Scientist: This site mixes exposed hydrophobic side chains and open loop backbone with several lysines and an aspartate. How can an antibody cover the greasy parts while satisfying the polar ones? The target is a CoA-binding domain-containing protein from unclassified candidate division Zixibacteria.

Target sequence: MKDAVKKFVQSKTIAFYGASPGGKKFGNAVYKTLRKNDYNLIPVHPTADTIEGDKAYSNPESLPVKPEAAFICMKPDKAETVIDQLAEGGIKRIWFQQGADFANAIKKAEAAGIETVSGKCILMYAEPVTGLHAFHRWLWKLLGKY

Starting antibody Fv, numbered sequentially along each chain: VH: EVQLVESGGGLVQPGKSLKLSCEASGFGSSNPDMHWVRQAPGRGLESVAYINKDGSIKKYADAVKGRFTVSRDNAKNLLFLQMNILKSEDTAMYYCARFLGYDHYWGQGTMVTVSS VL: DIQMTQSPSSLPASLGDRVTINCQASQDIGNLLNWYQQKPGKAPKLLIYYAEYLDDGVPSRFSGSGSGRDSSFTISSLESEDIGSYYCQQSGQLLVTFGPGTKLEIK

Predicted complex (target, then binder):
Amino acid sequence: MKDAVKKFVQSKTIAFYGASPGGKKFGNAVYKTLRKNDYNLIPVHPTADTIEGDKAYSNPESLPVKPEAAFICMKPDKAETVIDQLAEGGIKRIWFQQGADFANAIKKAEAAGIETVSGKCILMYAEPVTGLHAFHRWLWKLLGKY
Amino acid sequence: EVQLVESGGGLVQPGKSLKLSCEASGFGSSNPDMHWVRQAPGRGLESVAYINKDGSIKKYADAVKGRFTVSRDNAKNLLFLQMNILKSEDTAMYYCARFLGYDHYWGQGTMVTVSS
Amino acid sequence: DIQMTQSPSSLPASLGDRVTINCQASQDIGNLLNWYQQKPGKAPKLLIYYAEYLDDGVPSRFSGSGSGRDSSFTISSLESEDIGSYYCQQSGQLLVTFGPGTKLEIK
Repeated sequence: MKDAVKKFVQSKTIAFYGASPGGKKFGNAVYKTLRKNDYNLIPVHPTADTIEGDKAYSNPESLPVKPEAAFICMKPDKAETVIDQLAEGGIKRIWFQQGADFANAIKKAEAAGIETVSGKCILMYAEPVTGLHAFHRWLWKLLGKY
Repeated sequence: EVQLVESGGGLVQPGKSLKLSCEASGFGSSNPDMHWVRQAPGRGLESVAYINKDGSIKKYADAVKGRFTVSRDNAKNLLFLQMNILKSEDTAMYYCARFLGYDHYWGQGTMVTVSS
Repeated sequence: DIQMTQSPSSLPASLGDRVTINCQASQDIGNLLNWYQQKPGKAPKLLIYYAEYLDDGVPSRFSGSGSGRDSSFTISSLESEDIGSYYCQQSGQLLVTFGPGTKLEIK
């Protein structure tokens, strides 16, 4: 897990699932923070033309580059539906954002040879870590959850 | 599709016992932390009990400590609430629930009425 | 245990009104606060998680804010389907606790 975490956050280009065109989901906050931290994020959304001002794409086949990393911050049943397209698109690593139970999606991804991270908030690991998330990282280290 | 279904409610006399069950489906092989929450008729939501994934940690509201016991059978995807020494104040709809980040689920509830 | 208070307890309002419900925790809970809507005879429905983010399918007229001990929930323009009871819930401890609720009624 720690090696997988490190490898994921070093992947600077990420297919990003779970930000909405309305801007009100937690995925949108993660998106904006990672972009501020110089990550190259490629939002994937079934219908939206833009996400947080960036061009959005409906599937991995249409992406302008082929990232090896994908980030998922959406309901578990929706996460399961995108695993096959991620595997076919050459994704090697998936981060399932803390806050949902991705057991089924993880099983499917690992069966396809994809390395997974789960149960962790990416904002505690994608440097620089600031503000509330720096406090949460400190607290989680004290509790042994980091 | 995730579902939580409670059962075991009914009419019971004060001082007696009742065991509630909650069947979880659609969670795959996961054993999530689970909660019991109750709501007396016309009243607000009140947390009753918490149990972690393997049952090693349990927490109870003060009103039920020493009388109620939460347990689980992960092989059967079942959650239980053993309610002993029931009081009229325990009359409520009882929900099993899961509160994980942005991934929340509630059952439809089972009614417990404690009355002579 | 963390105690939650909530105000007002009853809130009559007209269609189109801006409605605000306040919630206070007895301890700092960061942003580990949720808002629920409950219709009569139904299980509660999650609206807001992590104090401010909308669950799937929740209309944009709903919003939340706050951190620490104080949080608020707002409906920017009340609609008839918004009738029901609203509860804040802390999830910063293993045993969660709920506010006493706010009954929202259309005048």

Colleague: Every structure and outcome here is a prediction, with no binding measurements behind it. Each mutant is compared with the parent, the best design so far.

Scientist: What happens with light-chain Tyr50 to Leu and Glu52 to Tyr? Tyr50 rests on target Phe26, while Glu52 grazes target Lys24.

Colleague: The mutant scores below the parent and is dropped. Leu50 has no stable contact, Tyr52 still only grazes, and heavy-chain Asp103 loses its backbone hydrogen bond to target Gly99. Lost aromatic packing may contribute.

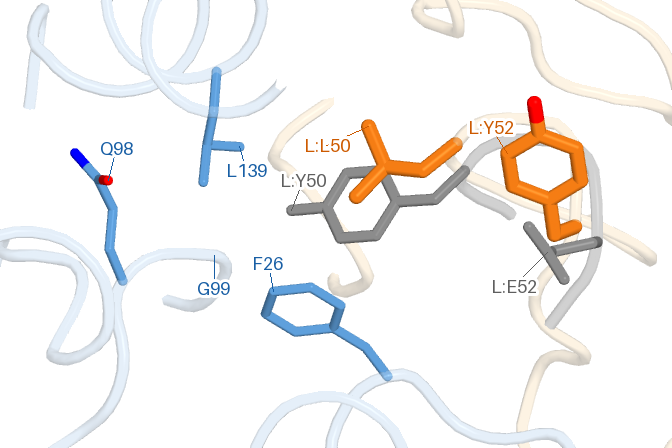
Light-chain Tyr50 to Leu and Glu52 to Tyr with target Phe26, Gln98, Gly99 and Leu139; old side chains are gray, new ones orange, the target blue. Dashes in these pictures mark polar contacts in a single prediction; only those that persist from model to model count as bonds in the text.

Scientist: And light-chain Gly92 to Ala, in CDR-L3, where glycine makes no lasting target contact?

Colleague: It scores level with the parent, which stays. Alanine does not reach the target either.

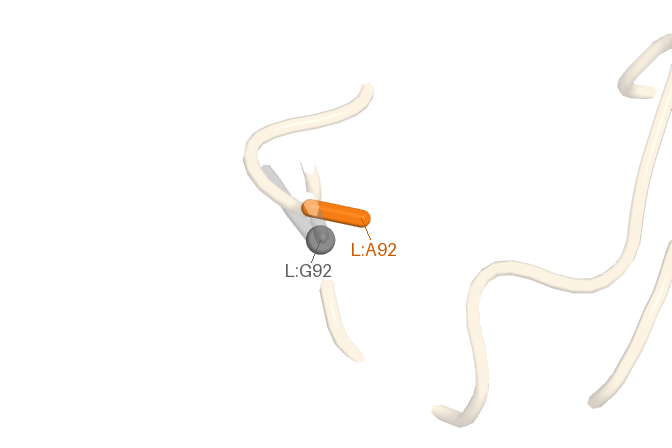
Light-chain Gly92 to Ala, with no target residue near enough to draw.

Scientist: Consider light-chain Ile29 to Glu with Tyr53 to Phe. Ile29 has no regular contact; Tyr53, in CDR-L2, lies against target Lys25, Phe26 and Ala29.

Colleague: The pair is expected to enhance affinity and becomes the parent. Phe53 adds target Lys24 to those contacts, and Glu29 brushes target Lys141. Light-chain Asp28, Asn31 and Leu32 engage target Lys141, Trp138 and Leu142, respectively. The broader interface may help, but neither substitution can be credited alone.

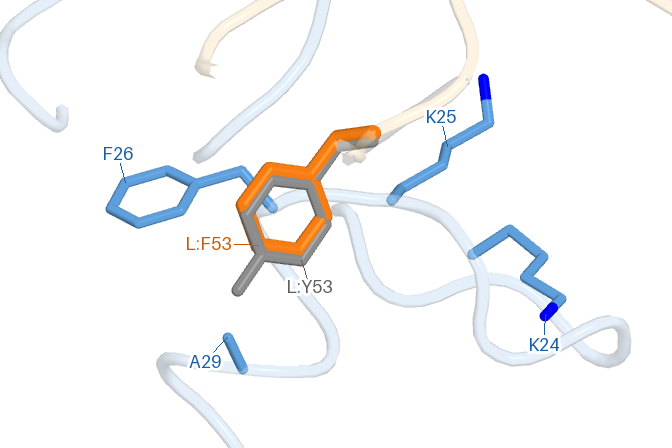
Light-chain Tyr53 to Phe with target Lys24, Lys25, Phe26 and Ala29.

Scientist: What about heavy-chain Ser30 to Gly with light-chain Tyr50 to Leu? The serine hydrogen-bonds to target Asp101; the tyrosine now touches target Phe26, Trp138 and Leu142.

Colleague: This mutant is predicted to destabilize the complex and is discarded. Gly30 loses the bond, Leu50 keeps only Trp138, and the contacts of light-chain Asp28, Asn31 and Leu32 disappear. Again, leucine seems a poor cover for Phe26.

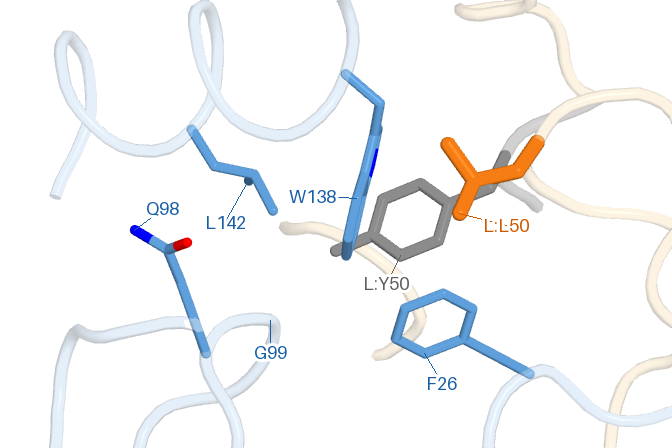
Light-chain Tyr50 to Leu with target Phe26, Gln98, Gly99, Trp138 and Leu142.

Scientist: Take heavy-chain Tyr102 to Lys with light-chain Leu32 to Phe. Tyr102, in CDR-H3, packs against target Cys73, Met74, Gly99 and Ala100 and hydrogen-bonds with target Lys75, Gln97 and Gly99. Leu32 touches target Lys141 and Leu142.

Colleague: It scores far below the parent, which stands. No reliable binding arrangement emerges. I suspect a charged lysine cannot replace so enclosed a ring, though Phe32 may contribute.

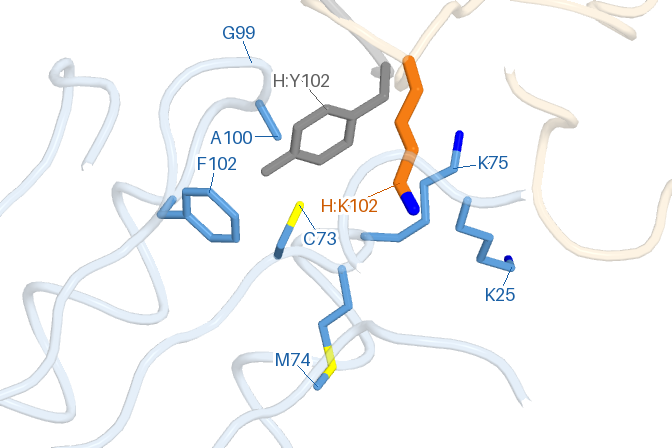
Heavy-chain Tyr102 to Lys, overlaid on the parent's pose, with target Lys25, Cys73, Met74, Lys75, Gly99, Ala100 and Phe102.

Scientist: Suppose heavy-chain Ser30 goes to Asn and light-chain Leu32 to Asp, changing the partners of target Asp101 and of Lys141 and Leu142?

Colleague: Predicted affinity is about unchanged, so the parent remains. Both new residues only skim the target, while light-chain Phe53 gains target Trp138. Neither original contact appears essential.

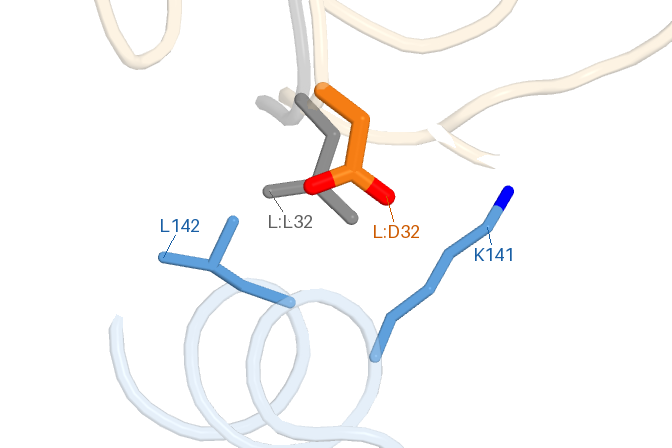
Light-chain Leu32 to Asp with target Lys141 and Leu142.

Scientist: And heavy-chain Ser30 to Val with light-chain Glu29 to Asp? Ser30 bonds to target Asp101, and Glu29 brushes target Lys141.

Colleague: The mutant ties with the parent and is not kept. Neither replacement holds a contact, again suggesting that the serine's bond is dispensable.

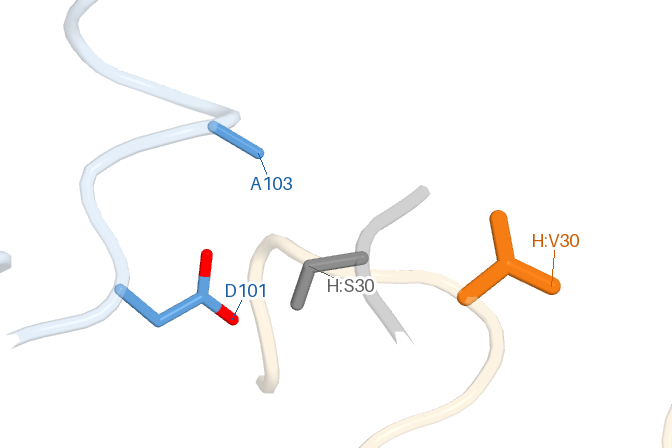
Heavy-chain Ser30 to Val with target Asp101 and Ala103.

Scientist: Light-chain Asn31, in CDR-L1, leans on target Trp138. How does Asn31 to Tyr fare?

Colleague: It scores about the same, leaving the parent in place. Tyr31 makes no lasting contact, and light-chain Asp28 loses its backbone hydrogen bond to target Lys141, so this edge probably contributes little.

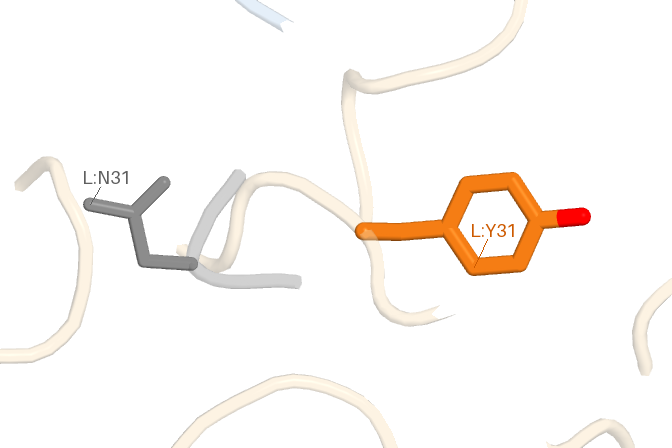
Light-chain Asn31 to Tyr, with the parent overlaid on the new pose and no target residue near enough to draw.

Scientist: What of heavy-chain Leu100 to Tyr, in CDR-H3? The leucine sits against target Ala100 and Asp101.

Colleague: That is predicted to stabilize the complex, and it becomes the parent. Tyr100 covers target Gly99 and Ala100, and heavy-chain Phe27 now meets target Asp101. Heavy-chain Asp103 loses its hydrogen bond to Asp101's backbone and sits near its like charge. A flat ring may suit these small target residues well enough to outweigh that.

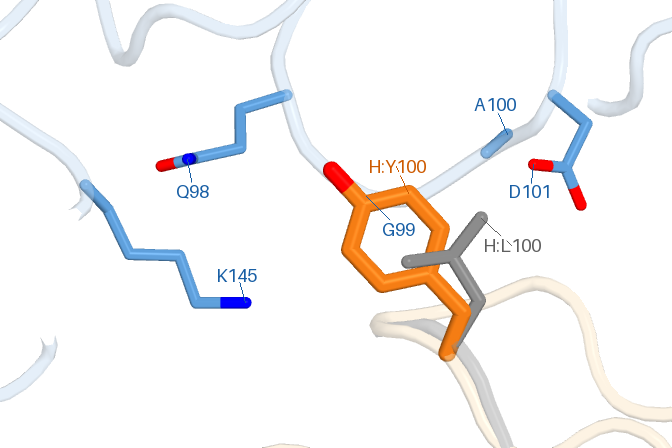
Heavy-chain Leu100 to Tyr with target Gln98, Gly99, Ala100, Asp101 and Lys145.

Scientist: Then heavy-chain Tyr100 to Trp, enlarging the ring over target Gly99 and Ala100?

Colleague: Affinity is expected to fall, so tyrosine stays. Trp100 adds target Gln98 and Leu142, and light-chain Leu32 reaches target Trp138. Those extra contacts do not explain the loss; perhaps the bulkier ring fits less comfortably.

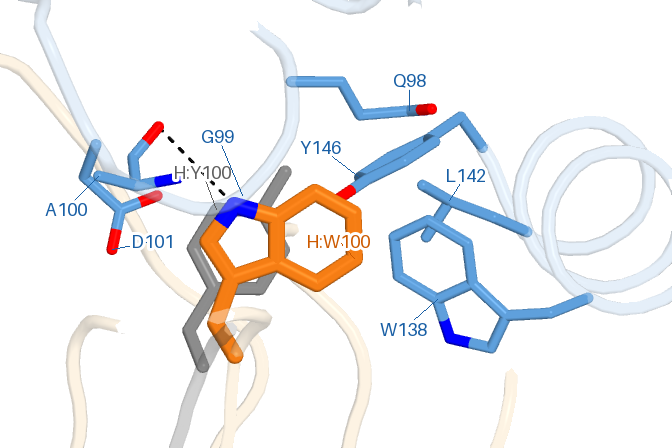
Heavy-chain Tyr100 to Trp with target Gln98, Gly99, Ala100, Asp101, Trp138, Leu142 and Tyr146.

Scientist: Heavy-chain Gly28, in CDR-H1, just grazes target Asn104. What does Gly28 to Gln do?

Colleague: It scores below the parent and is set aside. Gln28 packs along target Asp101 to Asn104 and makes two hydrogen bonds to that backbone. However, Asp101 loses its salt bridge with heavy-chain Arg98 and its packing with heavy-chain Phe27, plausibly a poor trade.

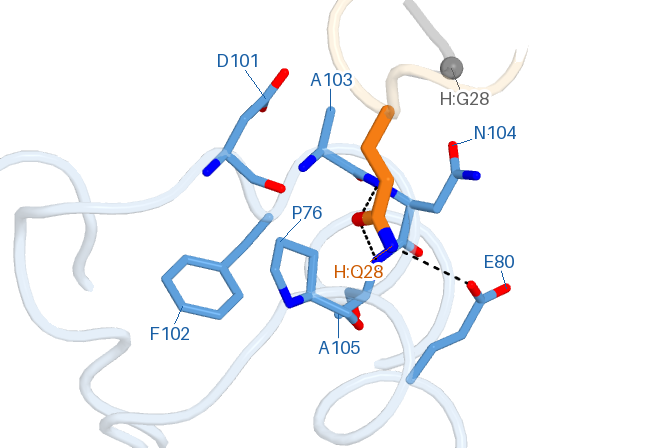
Heavy-chain Gly28 to Gln with target Pro76, Glu80 and Asp101 through Ala105.

Scientist: And heavy-chain Phe27 to Trp, where the ring rests on target Asp101?

Colleague: No real change is predicted, and phenylalanine stays. Trp27 makes the same contact, so either ring seems adequate.

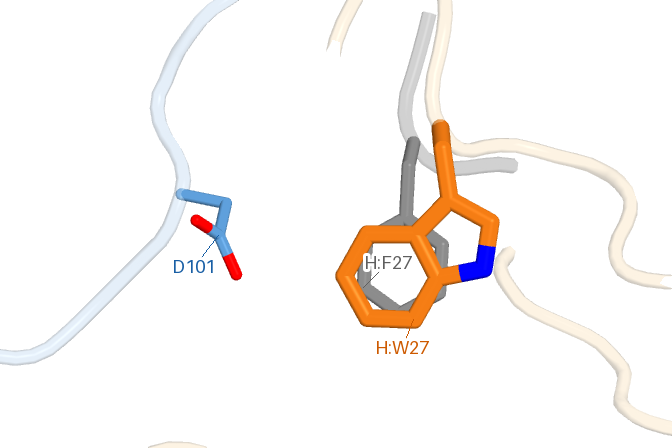
Heavy-chain Phe27 to Trp with target Asp101.

Scientist: How about light-chain Tyr50 to Phe with Asp55 to Glu? Tyr50 contacts target Phe26, and Asp55 forms a salt bridge with target Lys75.

Colleague: Together they are expected to reduce affinity sharply, so the parent holds. Both contacts survive, but heavy-chain Tyr102 trades target Met74 for Phe26, and heavy-chain Phe27 leaves target Asp101. The missing hydroxyl or longer acid may shift the fit, though the contacts hardly explain so large a drop.

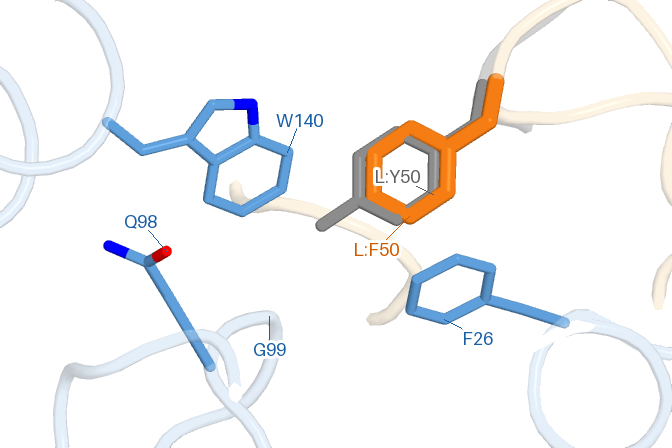
Light-chain Tyr50 to Phe with target Phe26, Gln98, Gly99 and Trp140.

Scientist: Consider heavy-chain Gly26 to Asp with light-chain Phe53 to Val. The glycine skims target Asn104; the ring covers target Lys25, Phe26 and Ala29.

Colleague: The mutant falls far below the parent and is dropped. Its placement on the target is uncertain. Valine may be too small for that patch, or aspartate may disturb CDR-H1.

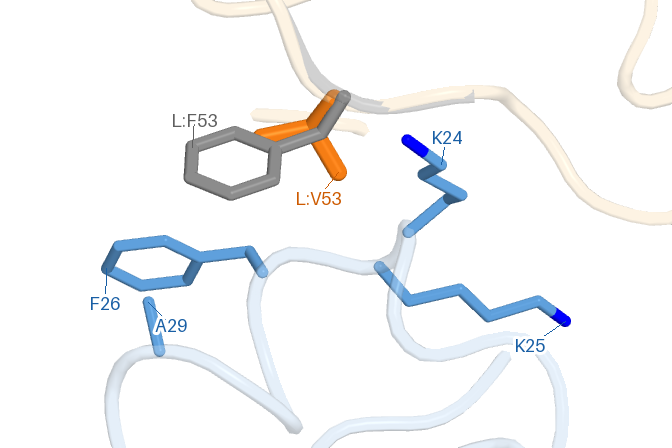
Light-chain Phe53 to Val, overlaid on the parent's pose, with target Lys24, Lys25, Phe26 and Ala29.

Scientist: What about light-chain Asn31 to Tyr with Leu32 to Trp? In this parent, Asn31 has no firm contact and Leu32 only brushes target Leu143.

Colleague: They score on a par with the parent, which is retained. Both rings meet target Trp138; Trp32 also hydrogen-bonds to its backbone and touches target Lys141, Leu142 and Lys145. Added contact here apparently counts for little.

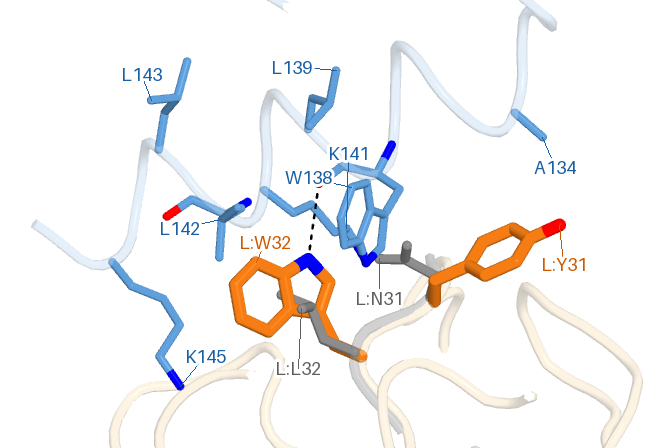
Light-chain Asn31 to Tyr and Leu32 to Trp with target Ala134, Trp138, Leu139, Lys141, Leu142, Leu143 and Lys145.

Scientist: And heavy-chain Tyr100 to Asp with Asp103 to Asn? Tyr100 covers target Gly99 and Ala100; Asp103 touches target Pro76 and Ala100, near Asp101's negative charge.

Colleague: Strong destabilization is predicted, so neither is kept. Asn103 preserves the packing without the repulsion, but Asp100 makes only glancing contact, and heavy-chain Phe27 and Tyr102 each lose a contact. Replacing a ring with an acid beside target Asp101 is the likelier cause.

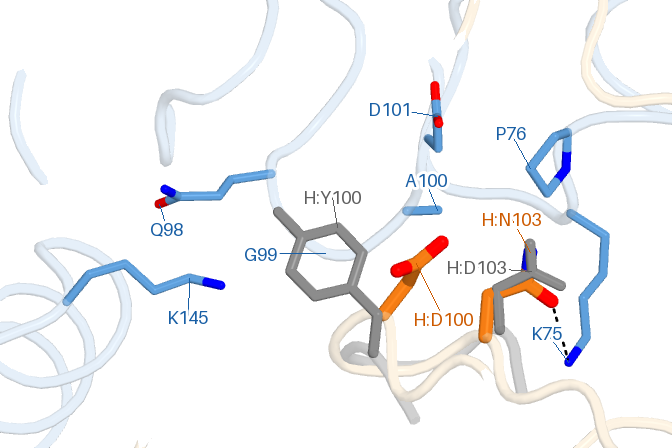
Heavy-chain Tyr100 to Asp and Asp103 to Asn with target Lys75, Pro76, Gln98 through Asp101, and Lys145.

Scientist: Take heavy-chain Ser30 to Lys with light-chain Tyr49 to Asp. Ser30 now grazes target Asp101 and Ala103. Tyr49, a framework residue, packs against target Phe26 and hydrogen-bonds to its backbone.

Colleague: This scores far below the parent and is discarded. Neither new residue holds a contact. Heavy-chain Gly28 and Ser29 gain hydrogen bonds to target Asp101, but heavy-chain Arg98 loses its salt bridge and heavy-chain Tyr102 its bond to target Gln97. Since Asn and Val are tolerated in place of Ser30, losing Tyr49 probably matters more.

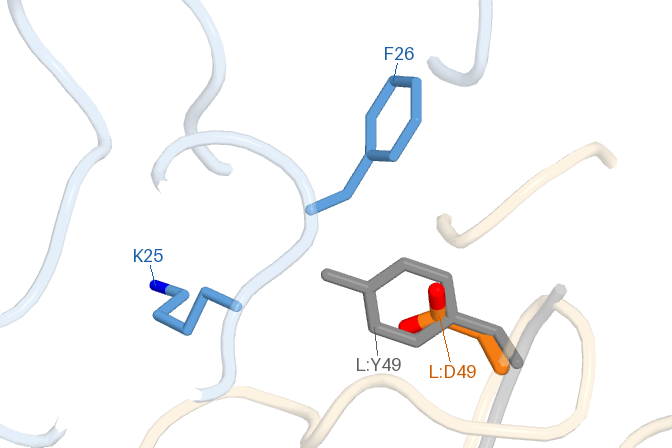
Light-chain Tyr49 to Asp with target Lys25 and Phe26.

Scientist: Which design is best overall?

Colleague: The one carrying light-chain Ile29 to Glu and Tyr53 to Phe, plus heavy-chain Leu100 to Tyr. It scores far above the start, with a confidently predicted interface.

Final sequence: VH: EVQLVESGGGLVQPGKSLKLSCEASGFGSSNPDMHWVRQAPGRGLESVAYINKDGSIKKYADAVKGRFTVSRDNAKNLLFLQMNILKSEDTAMYYCARFYGYDHYWGQGTMVTVSS VL: DIQMTQSPSSLPASLGDRVTINCQASQDEGNLLNWYQQKPGKAPKLLIYYAEFLDDGVPSRFSGSGSGRDSSFTISSLESEDIGSYYCQQSGQLLVTFGPGTKLEIK

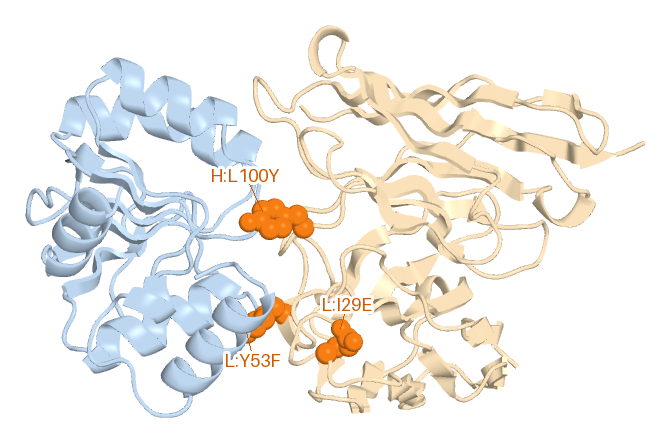
The final complex, with the target pale blue, the binder pale orange and side chains that differ from the start as orange spheres.

Scientist: So what does this target want from a binder?

Colleague: The predictions favor aromatic rings on two patches. Heavy-chain Tyr100 and Tyr102 cover target Gly99 and Ala100, with Tyr102 also reaching Cys73 and Met74 and bonding to the backbone. Light-chain Tyr49, Tyr50 and Phe53 gather around target Phe26. Complementary charges flank them: heavy-chain Arg98 pairs with target Asp101, light-chain Asp55 with target Lys75, and light-chain Asp56 with target Lys25 and Lys78.

The predictions disfavor charged or smaller replacements for those rings, although that evidence comes from paired substitutions. They also disfavor tryptophan at heavy-chain 100 and new contacts made at the expense of the Arg98 salt bridge. Extra packing from light-chain 31 and 32 brings no predicted gain.